Antibody Fv against an AIG2-like domain protein: changes at the interface and their predicted effects

The target is the gamma-glutamylcyclotransferase AIG2-like domain-containing protein from a Planctomycetaceae bacterium.

Target sequence: MESARALTTAEQLRQDAPMATPDQTCNPRTSPQGVFVYGTLQQGEERAGAWPRSPRSRQQATARGILFDLGPYPAMLPGNDLVGGEFCEITTLDMPATLQVLDHIEGYNQGDANLYERRVIACYLETGKTVSAYTYFLAQSDRTHALDKVAAGSDGIHRWRRGSLCRTTEQ

Starting binder, an antibody Fv: VH: EVQLVESGGGLVQPGGSLRLSCAASGYTFRRDILNWVRQAPGKGLEWVGWIMVALDMPTYAADFKRRFTFSLDTSKSTAYLQMNSLRAEDTAVYYCAKLHYTRESTTMYLGVWGQGTLVTVSS VL: DIQLTQSPSSLSASVGDRVTITCSASQDIAMLLNWYQQKPGKAPKVLIYFASTLQSGVPSRFSGSGSGTDFTLTISSLQPEDFATYYCQQYNPNRWTFGQGTKVEIK

Folding the sequences together gives this model.
Amino acid sequence: MESARALTTAEQLRQDAPMATPDQTCNPRTSPQGVFVYGTLQQGEERAGAWPRSPRSRQQATARGILFDLGPYPAMLPGNDLVGGEFCEITTLDMPATLQVLDHIEGYNQGDANLYERRVIACYLETGKTVSAYTYFLAQSDRTHALDKVAAGSDGIHRWRRGSLCRTTEQ
Amino acid sequence: EVQLVESGGGLVQPGGSLRLSCAASGYTFRRDILNWVRQAPGKGLEWVGWIMVALDMPTYAADFKRRFTFSLDTSKSTAYLQMNSLRAEDTAVYYCAKLHYTRESTTMYLGVWGQGTLVTVSS
Amino acid sequence: DIQLTQSPSSLSASVGDRVTITCSASQDIAMLLNWYQQKPGKAPKVLIYFASTLQSGVPSRFSGSGSGTDFTLTISSLQPEDFATYYCQQYNPNRWTFGQGTKVEIK
Repeated sequence: MESARALTTAEQLRQDAPMATPDQTCNPRTSPQGVFVYGTLQQGEERAGAWPRSPRSRQQATARGILFDLGPYPAMLPGNDLVGGEFCEITTLDMPATLQVLDHIEGYNQGDANLYERRVIACYLETGKTVSAYTYFLAQSDRTHALDKVAAGSDGIHRWRRGSLCRTTEQ
Repeated sequence: EVQLVESGGGLVQPGGSLRLSCAASGYTFRRDILNWVRQAPGKGLEWVGWIMVALDMPTYAADFKRRFTFSLDTSKSTAYLQMNSLRAEDTAVYYCAKLHYTRESTTMYLGVWGQGTLVTVSS
Repeated sequence: DIQLTQSPSSLSASVGDRVTITCSASQDIAMLLNWYQQKPGKAPKVLIYFASTLQSGVPSRFSGSGSGTDFTLTISSLQPEDFATYYCQQYNPNRWTFGQGTKVEIK
């Protein structure tokens, strides 16, 4: 169905369906058809080629959270800032293999304490459409107050990598 | 001027415990991701794990998760490796190492290493 | 976990020889591979990072190449000070591994 109902505002999204809450891994209403990435898995980043099957599509997107800079990696926690990244569309057939590989990369459910935890979140596409996506939040830590936040750019969106943000802003 | 100094190695019997220290100086310890690497005599390097200092958040290589614990004393710029239930195969020189990285995250390597401390587990 | 297999495990070569060491990864690691040199009784030090970038101060006779699963360290003209053990190392964000090492002996 190509005629996805256009979502004209964020208010209409809240009316249409329960979207992800803080503990969204238990919301089975619809299976997400993609993954939101905000770090090294984005197009043009060092791990962009790690996908077991290329996503059906990639497009710029935002999600609500608080973005932190850990040095070599970013991390996101629940929150209300707009975090910039990509929505990577994955078919239902490809999703199980995709999540297995991404869980390995992100250190989720590998038999050790999790580094990141996979959750479902609302993802706002540049088209104005809102979709559900899997994404990876930093696992709980008592030390989150000590983290360095990633500042918003001039567009109000928090994007990882200061140098990458500068190059992206110039283009 | 960046220095890392390990200490606390020695002789211990199987089943025993030992705590190693890694004293850091010459850089902002809070921003580090400090690594532990070991090398058994005549053998190769083995990554034990790392700790993100700001988060007090360890990640262990699978073989060490149950028996080894990382901890910190940030007031002394010191990391610790607690080793329990030691076995003969844990005999090794233990190094701590500072991560070098760039914000593009295409570059990550262990740039500054301590001199190592020898742990001998003898039955 | 990602296994790294180096070949050969050891080699002997003469000063001036071209030396090639390979590192094979059990799965695609893109360019996320470093090479370290370790001399007896010393801590390792990085020679090459991100598969092919030479660390500052490392002689230009060292070079790295490869991507994906197959990587190569080359010493174009072996010198006496290159007697050492060489390790490849991959840097997955969560679990790093080293190759088993390649010992290079002069002569």

Every structure and every binding effect described here is computed, not measured. Binder residues carry the prefix H: (heavy chain) or L: (light chain), and numbering runs sequentially along each chain.

The first candidate makes three changes to the starting design, which serves as the reference: H:Arg31 to Leu in CDR-H1, H:Met57 to Leu in CDR-H2 and L:Gln27 to Tyr in CDR-L1. In the reference, H:Arg31 forms a salt bridge with the target's Asp148, while H:Met57 grazes Leu115, Ala139 and Ser141, and L:Gln27 grazes His104. This triple form of the binder is predicted to grip the target less tightly, so the starting design remains the reference. The model cannot place the new side chains reliably. Leucine has no charge to offer Asp148, which may contribute, but the three changes come together and none can be blamed alone.

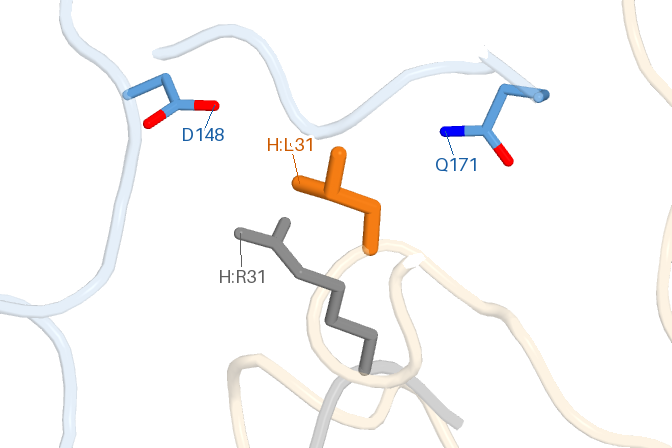
Close-up of H:Arg31 to Leu, with the old side chain in gray, the new one in orange and target residues Asp148 and Gln171 in blue. In every panel, a dashed line is a polar contact in that particular model; the discussion ignores those that don't recur across predictions.

The next candidate has a single change, H:Leu55 to Ser in CDR-H2. The leucine sits against the target's Leu70, Leu138 and Leu147. Introduced into this binder, serine is predicted to be a setback for binding, and the reference is kept. No trustworthy position emerges for the serine. A small polar side chain probably fills a leucine-lined patch poorly.

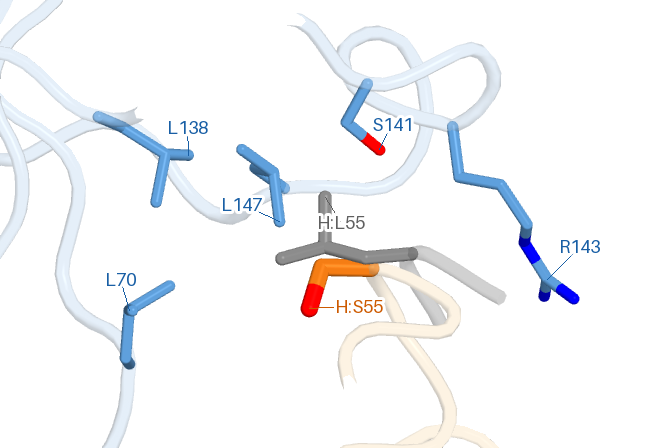
Close-up of H:Leu55 to Ser beside target residues Leu70, Leu138, Arg143 and Leu147.

Three changes follow: H:Arg31 to Gly, and H:Leu99 to Ile and H:Glu104 to Asp in CDR-H3. H:Arg31 again starts from its salt bridge with Asp148; H:Leu99 makes slight contact with Pro72, and H:Glu104 has no lasting contact with the target. Taken together, these changes are expected to make the binder hold the target far less tightly than the reference, which stands. The predicted pose is too uncertain to read new contacts from. Glycine removes the charged side chain facing Asp148, a likely factor, though the grouping leaves the shares unresolved.

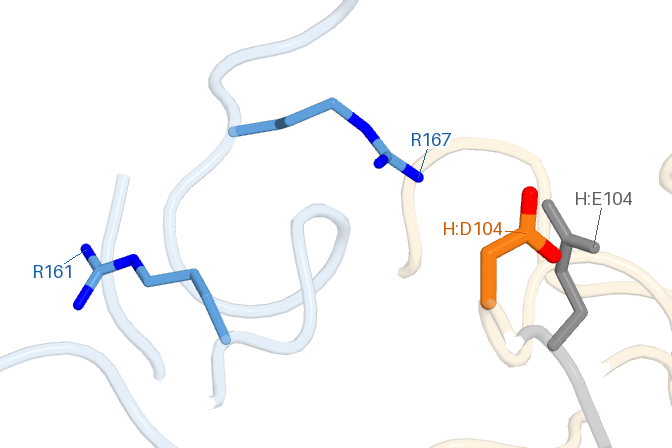
Close-up of H:Glu104 to Asp, with target residues Arg161 and Arg167.

One change in CDR-H3 comes next, H:Met108 to Trp. The methionine rests on the target's Pro72 and Tyr73. With tryptophan in place, predicted binding is stronger than for the reference, and this candidate becomes the new reference. The binder shifts in the model: H:Trp108 rests on Pro72, and the side chain of L:Asn94 gains a hydrogen bond to the backbone of His104. The larger aromatic surface against proline may account for the gain.

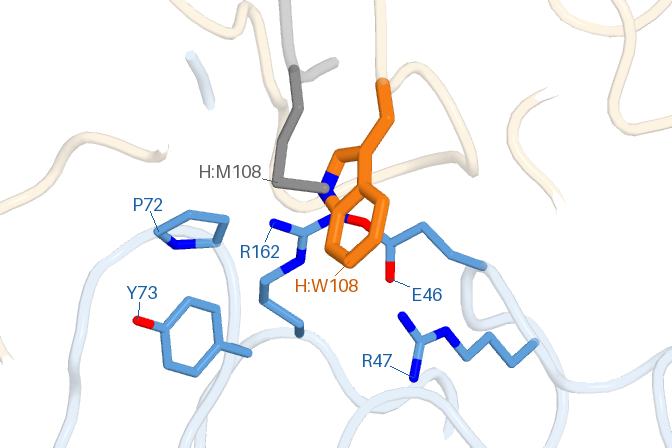
Close-up of H:Met108 to Trp near target residues Arg47, Pro72 and Tyr73.

Another triple candidate changes H:Arg30 to Gln in CDR-H1, and H:Arg103 to Tyr and H:Ser105 to Tyr in CDR-H3. H:Arg30 has a salt bridge with Asp148, H:Arg103 has one with Asp69 and also lies against Gln171, and H:Ser105 just reaches Glu46. The combined mutation is predicted to compromise affinity severely, so the reference does not move. None of the new side chains settles into a dependable position. Two positive charges that face target acids are gone, which could explain much of the loss, but the changes are not separated.

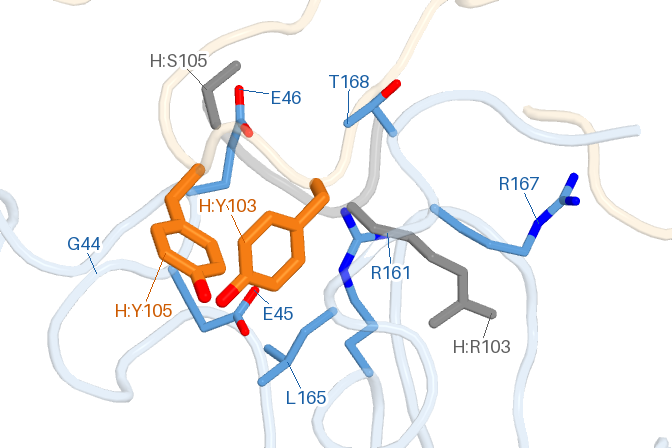
Close-up of H:Arg103 to Tyr and H:Ser105 to Tyr, with target residues Glu46, Arg161 and Arg167 among those drawn.

Two changes are then paired: H:Thr106 to Asp in CDR-H3 and L:Asn94 to Phe in CDR-L3. The threonine lies against the target's Glu45 and Glu46; the asparagine side chain hydrogen-bonds to the backbone of His104. This form of the binder is predicted to grip the target far less tightly, and the reference is unchanged. The model offers no firm new contacts. Aspartate would bring negative charge towards two glutamates, a plausible problem, but phenylalanine's part cannot be told apart.

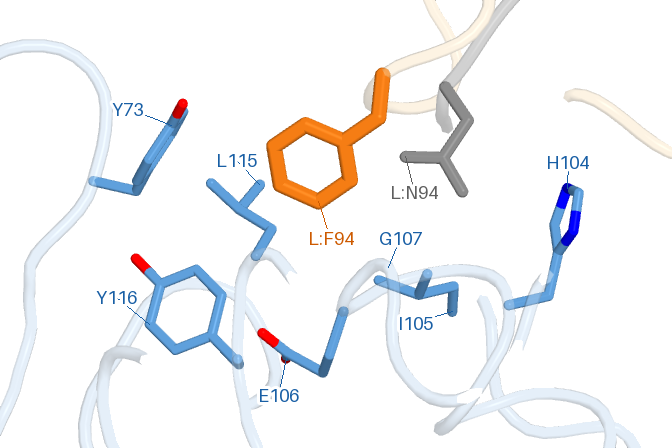
Close-up of L:Asn94 to Phe, with target residues Tyr73, His104 and Ile105 among those drawn.

CDR-H2 is changed again, this time with H:Met57 to Phe alone. The methionine contacts the target's Leu115. Introduced into this binder, phenylalanine is predicted to be an improvement for binding, and it is carried forward. The pose shifts, and H:Phe57 still meets Leu115, now joined there by H:Leu55. H:Arg31 gains a side-chain hydrogen bond to the backbone of Asp69, and H:Thr106 now touches Gly44. A bulky, nonpolar ring is well matched to leucine, a likely reason for the gain.

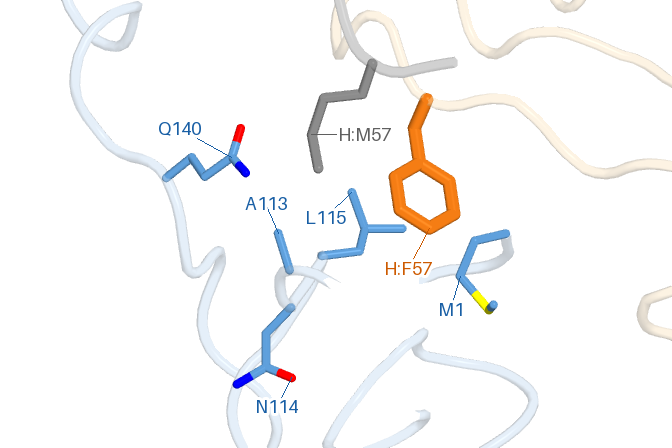
Close-up of H:Met57 to Phe, with target residues Ala113, Asn114 and Leu115 among those drawn.

The next candidate joins H:Tyr101 to Trp in CDR-H3 with L:Ala30 to Val in CDR-L1. The tyrosine packs against Gly71 and Pro72; the alanine has no lasting contact. This pair is expected to bind the target less tightly than the reference, so neither change is kept. H:Trp101 retains both tyrosine contacts and L:Val30 reaches Gly49, while H:Leu55 gains a backbone hydrogen bond to Arg143. However, L:Pro93 loses its packing on Arg47 and Ala50. That loss may matter, though the pairing hides its source.

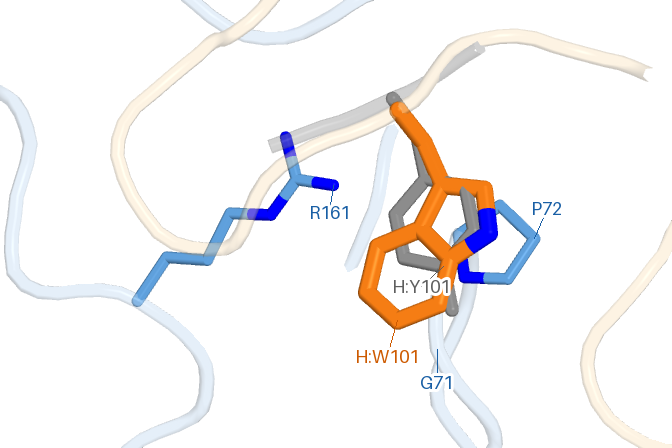
Close-up of H:Tyr101 to Trp against target residues Gly71, Pro72 and Arg161.

H:Tyr101 to Trp returns, now with L:Asn92 to Leu and L:Pro93 to Thr in CDR-L3. The tyrosine again covers Gly71 and Pro72, the asparagine brushes Gly49, and the proline packs on Arg47, Ala50 and Ile105. With all three in place, predicted binding is stronger than for the reference, and the trio is carried forward. H:Trp101 adds Glu170 to its contacts, L:Leu92 packs on Ile105 and makes a backbone hydrogen bond to Arg47, and L:Thr93 moves to His104. The nonpolar match between leucine and Ile105 may help, but no single change earns the credit.

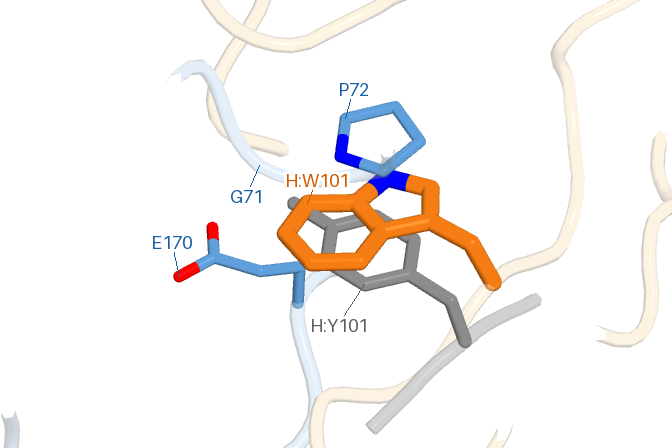
Close-up of H:Tyr101 to Trp with target residues Gly71, Pro72 and Glu170.

A lone change now swaps H:Arg31 to Lys. The arginine has salt bridges with Asp69 and Asp148 and packs on Gly71. The lysine mutation is predicted to spare affinity, leaving it about equal, and the reference keeps its arginine. Lysine holds the salt bridge with Asp148, and its side chain hydrogen-bonds to the backbone of Asp69, although H:Trp101 loses Glu170. Keeping the positive charge probably explains the tolerance.

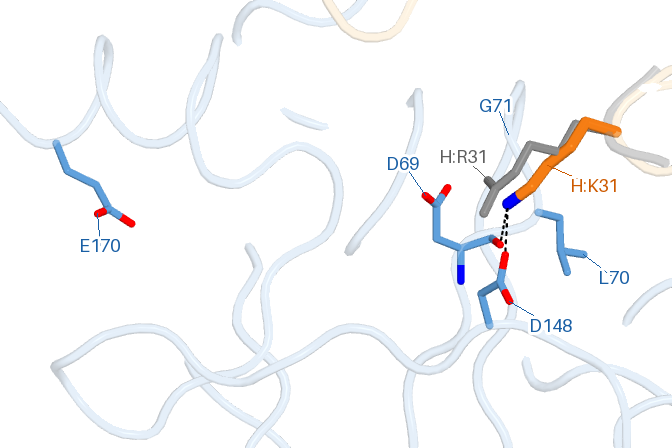
Close-up of H:Arg31 to Lys near target residues Asp69, Gly71 and Asp148.

In CDR-L3, L:Arg95 is changed to Asp. The arginine has a salt bridge with the target's Asp112. This form of the binder is predicted to grip the target less tightly, and the arginine stays. Aspartate finds no lasting partner, and contacts to Glu46 from H:Thr107 and L:Leu32 disappear. Two like charges would tend to repel each other here, a simple explanation for the loss.

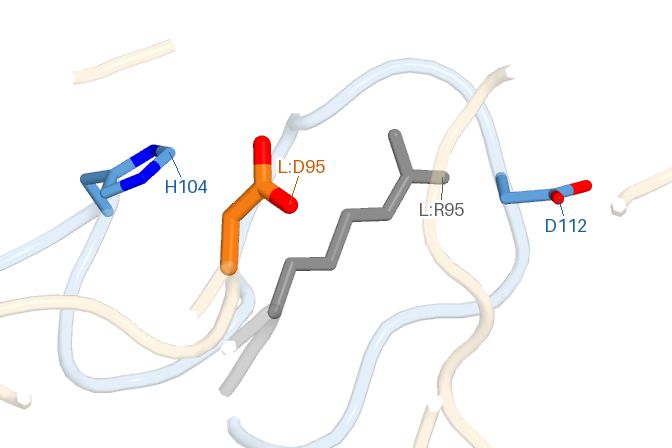
Close-up of L:Arg95 to Asp beside target residues His104 and Asp112.

H:Ile33 to Leu tests a nonpolar swap in CDR-H1. The isoleucine packs on Pro72 and Tyr73. Introduced into this binder, leucine is predicted to be a neutral change for binding, and isoleucine is retained. Leucine only skims Tyr73, while H:Trp108 picks up packing on Arg47. That new contact may offset the loss.

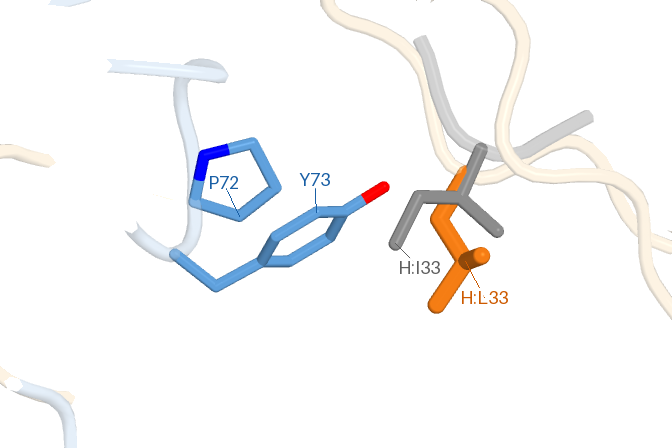
Close-up of H:Ile33 to Leu with target residues Pro72 and Tyr73.

H:Arg103 to Gly then removes a whole side chain from CDR-H3. The arginine has salt bridges with Asp69 and Glu170 and a backbone hydrogen bond to Arg161. Taken alone, this variant is expected to bind about as tightly as the reference, which is left as it is. Glycine has only light contact with Arg162, Gly163 and Arg167, and packing on the target by H:Thr106 and L:Leu32 is also reduced. The contacts do not explain why so little changes.

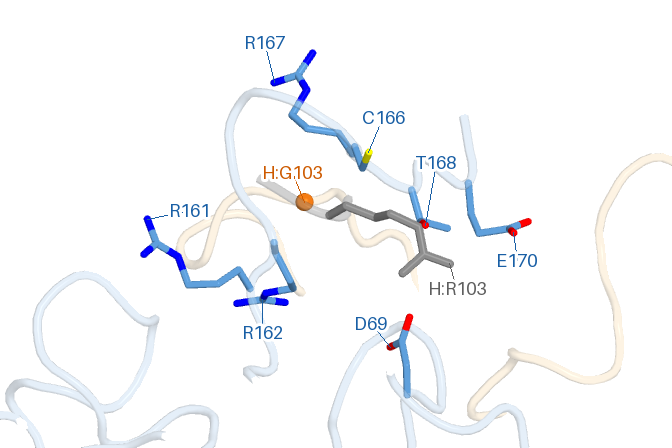
Close-up of H:Arg103 to Gly, with target residues Asp69, Arg161 and Glu170 among those drawn.

The following candidate pairs H:Pro58 to Ala in CDR-H2 with L:Asn94 to Lys in CDR-L3. The proline has no lasting target contact, and the asparagine merely grazes His104, Ile105 and Gly107. With both in place, predicted binding is stronger than for the reference, and both are carried forward. H:Ala58 remains without contact. L:Lys94 forms a salt bridge with Asp112, packs on Gly107 and hydrogen-bonds through its side chain to the backbone of Ala113. The opposite charges suggest a reason, though the alanine's effect is untested on its own.

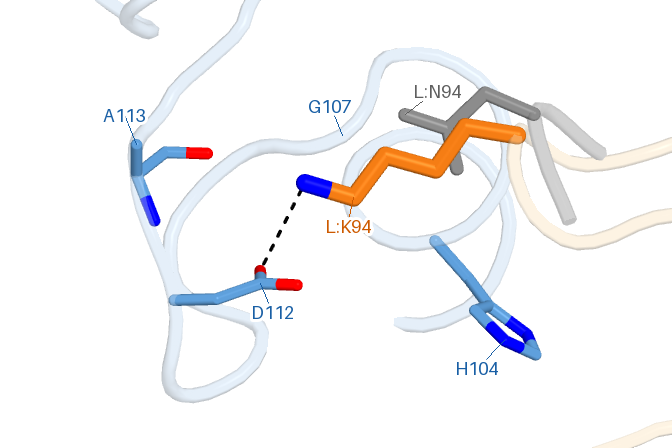
Close-up of L:Asn94 to Lys with target residues His104, Gly107, Asp112 and Ala113.

Two heavy-chain changes come together next: H:Ala54 to Arg in CDR-H2 and H:Trp108 to Glu in CDR-H3. The alanine barely meets Leu70, Arg143 and Leu147; the tryptophan packs on Glu46, Arg47, Pro72 and Tyr73. The double mutation is predicted to boost affinity, and it becomes the reference. H:Arg54 forms a salt bridge with Asp148, packs on Leu147 and hydrogen-bonds through its side chain to the backbone of Asp69. H:Glu108 keeps Pro72 and Tyr73 and forms a salt bridge with Arg47, despite lying near the like-charged Glu46. The new charge pairs may outweigh that clash, but the two changes cannot be ranked.

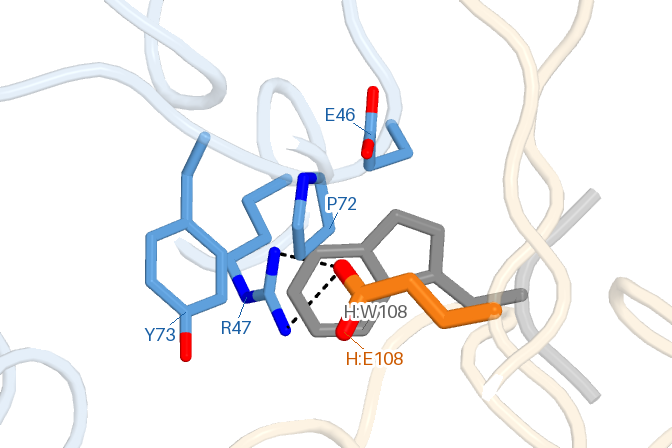
Close-up of H:Trp108 to Glu among target residues Glu46, Arg47, Pro72 and Tyr73.

H:Tyr27 to Ser, in CDR-H1, is a change away from the contact surface: the tyrosine has no lasting contact with the target. This form of the binder is predicted to grip the target just as tightly, and tyrosine stays in the reference. Serine makes no contact either, although H:Trp101 gains a side-chain hydrogen bond to the backbone of Gly71. A residue that does not touch the target has little direct influence on it.

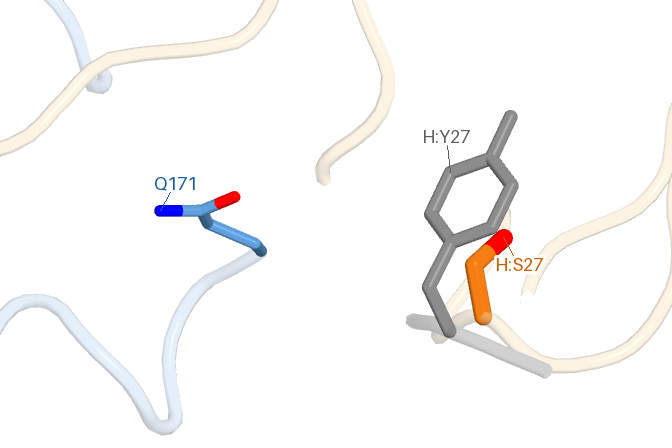
Close-up of H:Tyr27 to Ser, with target residue Gln171.

The same position is then changed from H:Tyr27 to Pro, again starting from a residue without target contact. Introduced into this binder, proline is predicted to be a neutral change for binding, and it is not carried forward. It too stays clear of the target. H:Trp101 gains the same hydrogen bond to Gly71, while H:Lys65 loses its salt bridge with Asp112 and H:Glu108 its packing on Tyr73. The absence of direct contact fits this result as well.

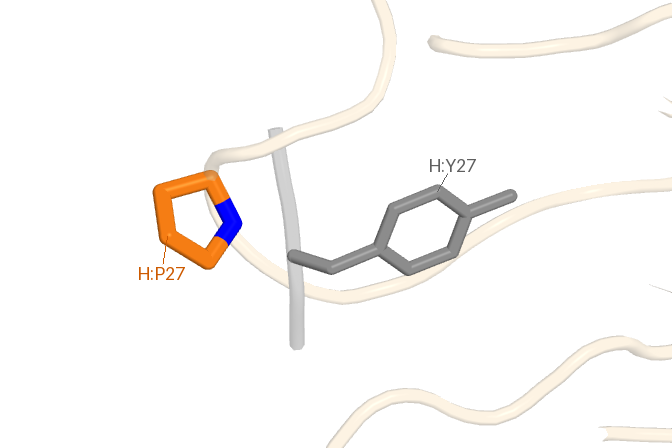
Close-up of H:Tyr27 to Pro, with the old binder laid onto the new pose and no target residue close enough to be drawn.

The best design overall is therefore the one carrying H:Arg54, H:Phe57, H:Ala58, H:Trp101, H:Glu108, L:Leu92, L:Thr93 and L:Lys94, and it is predicted to bind far more strongly than the starting design.

Final binder: VH: EVQLVESGGGLVQPGGSLRLSCAASGYTFRRDILNWVRQAPGKGLEWVGWIMVRLDFATYAADFKRRFTFSLDTSKSTAYLQMNSLRAEDTAVYYCAKLHWTRESTTEYLGVWGQGTLVTVSS VL: DIQLTQSPSSLSASVGDRVTITCSASQDIAMLLNWYQQKPGKAPKVLIYFASTLQSGVPSRFSGSGSGTDFTLTISSLQPEDFATYYCQQYLTKRWTFGQGTKVEIK

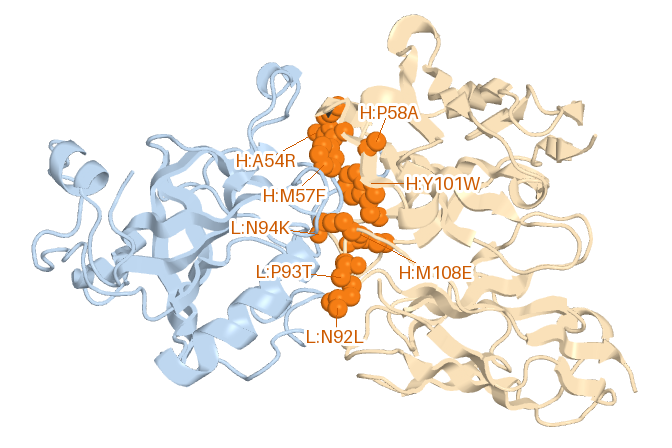
The whole final complex, with the target in pale blue, the binder in pale orange and the side chains that differ from the start as orange spheres.

The predictions favor a binder that answers this target's acids with positive charge and its nonpolar patches with bulk. At H:31, arginine or lysine suits Asp148; the leucine and glycine versions fare worse, though always in company. H:Arg30 and H:Arg54 face the same aspartate, but neither is tested alone. L:Arg95 is best kept opposite Asp112, where aspartate is a setback. L:Lys94 also looks favorable, with the doubt that it arrives alongside H:Ala58. H:Leu55 should stay large and nonpolar against Leu138 and Leu147, and H:57 favors phenylalanine over methionine near Leu115. At H:108, tryptophan improves on methionine, and glutamate can pair with Arg47, although its gain is shared with H:Arg54. H:Trp101 covers Gly71 and Pro72, but its benefit depends on the accompanying changes or is masked by them; L:Leu92 and L:Thr93 are likewise proven only as part of that trio, and only in prediction. H:27, H:33 and H:103 tolerate the single changes tried. The main things to avoid are acids facing Asp112, a small polar residue at H:55 and, more tentatively, loss of positive charge near Asp148 or added negative charge at H:106 near Glu45 and Glu46.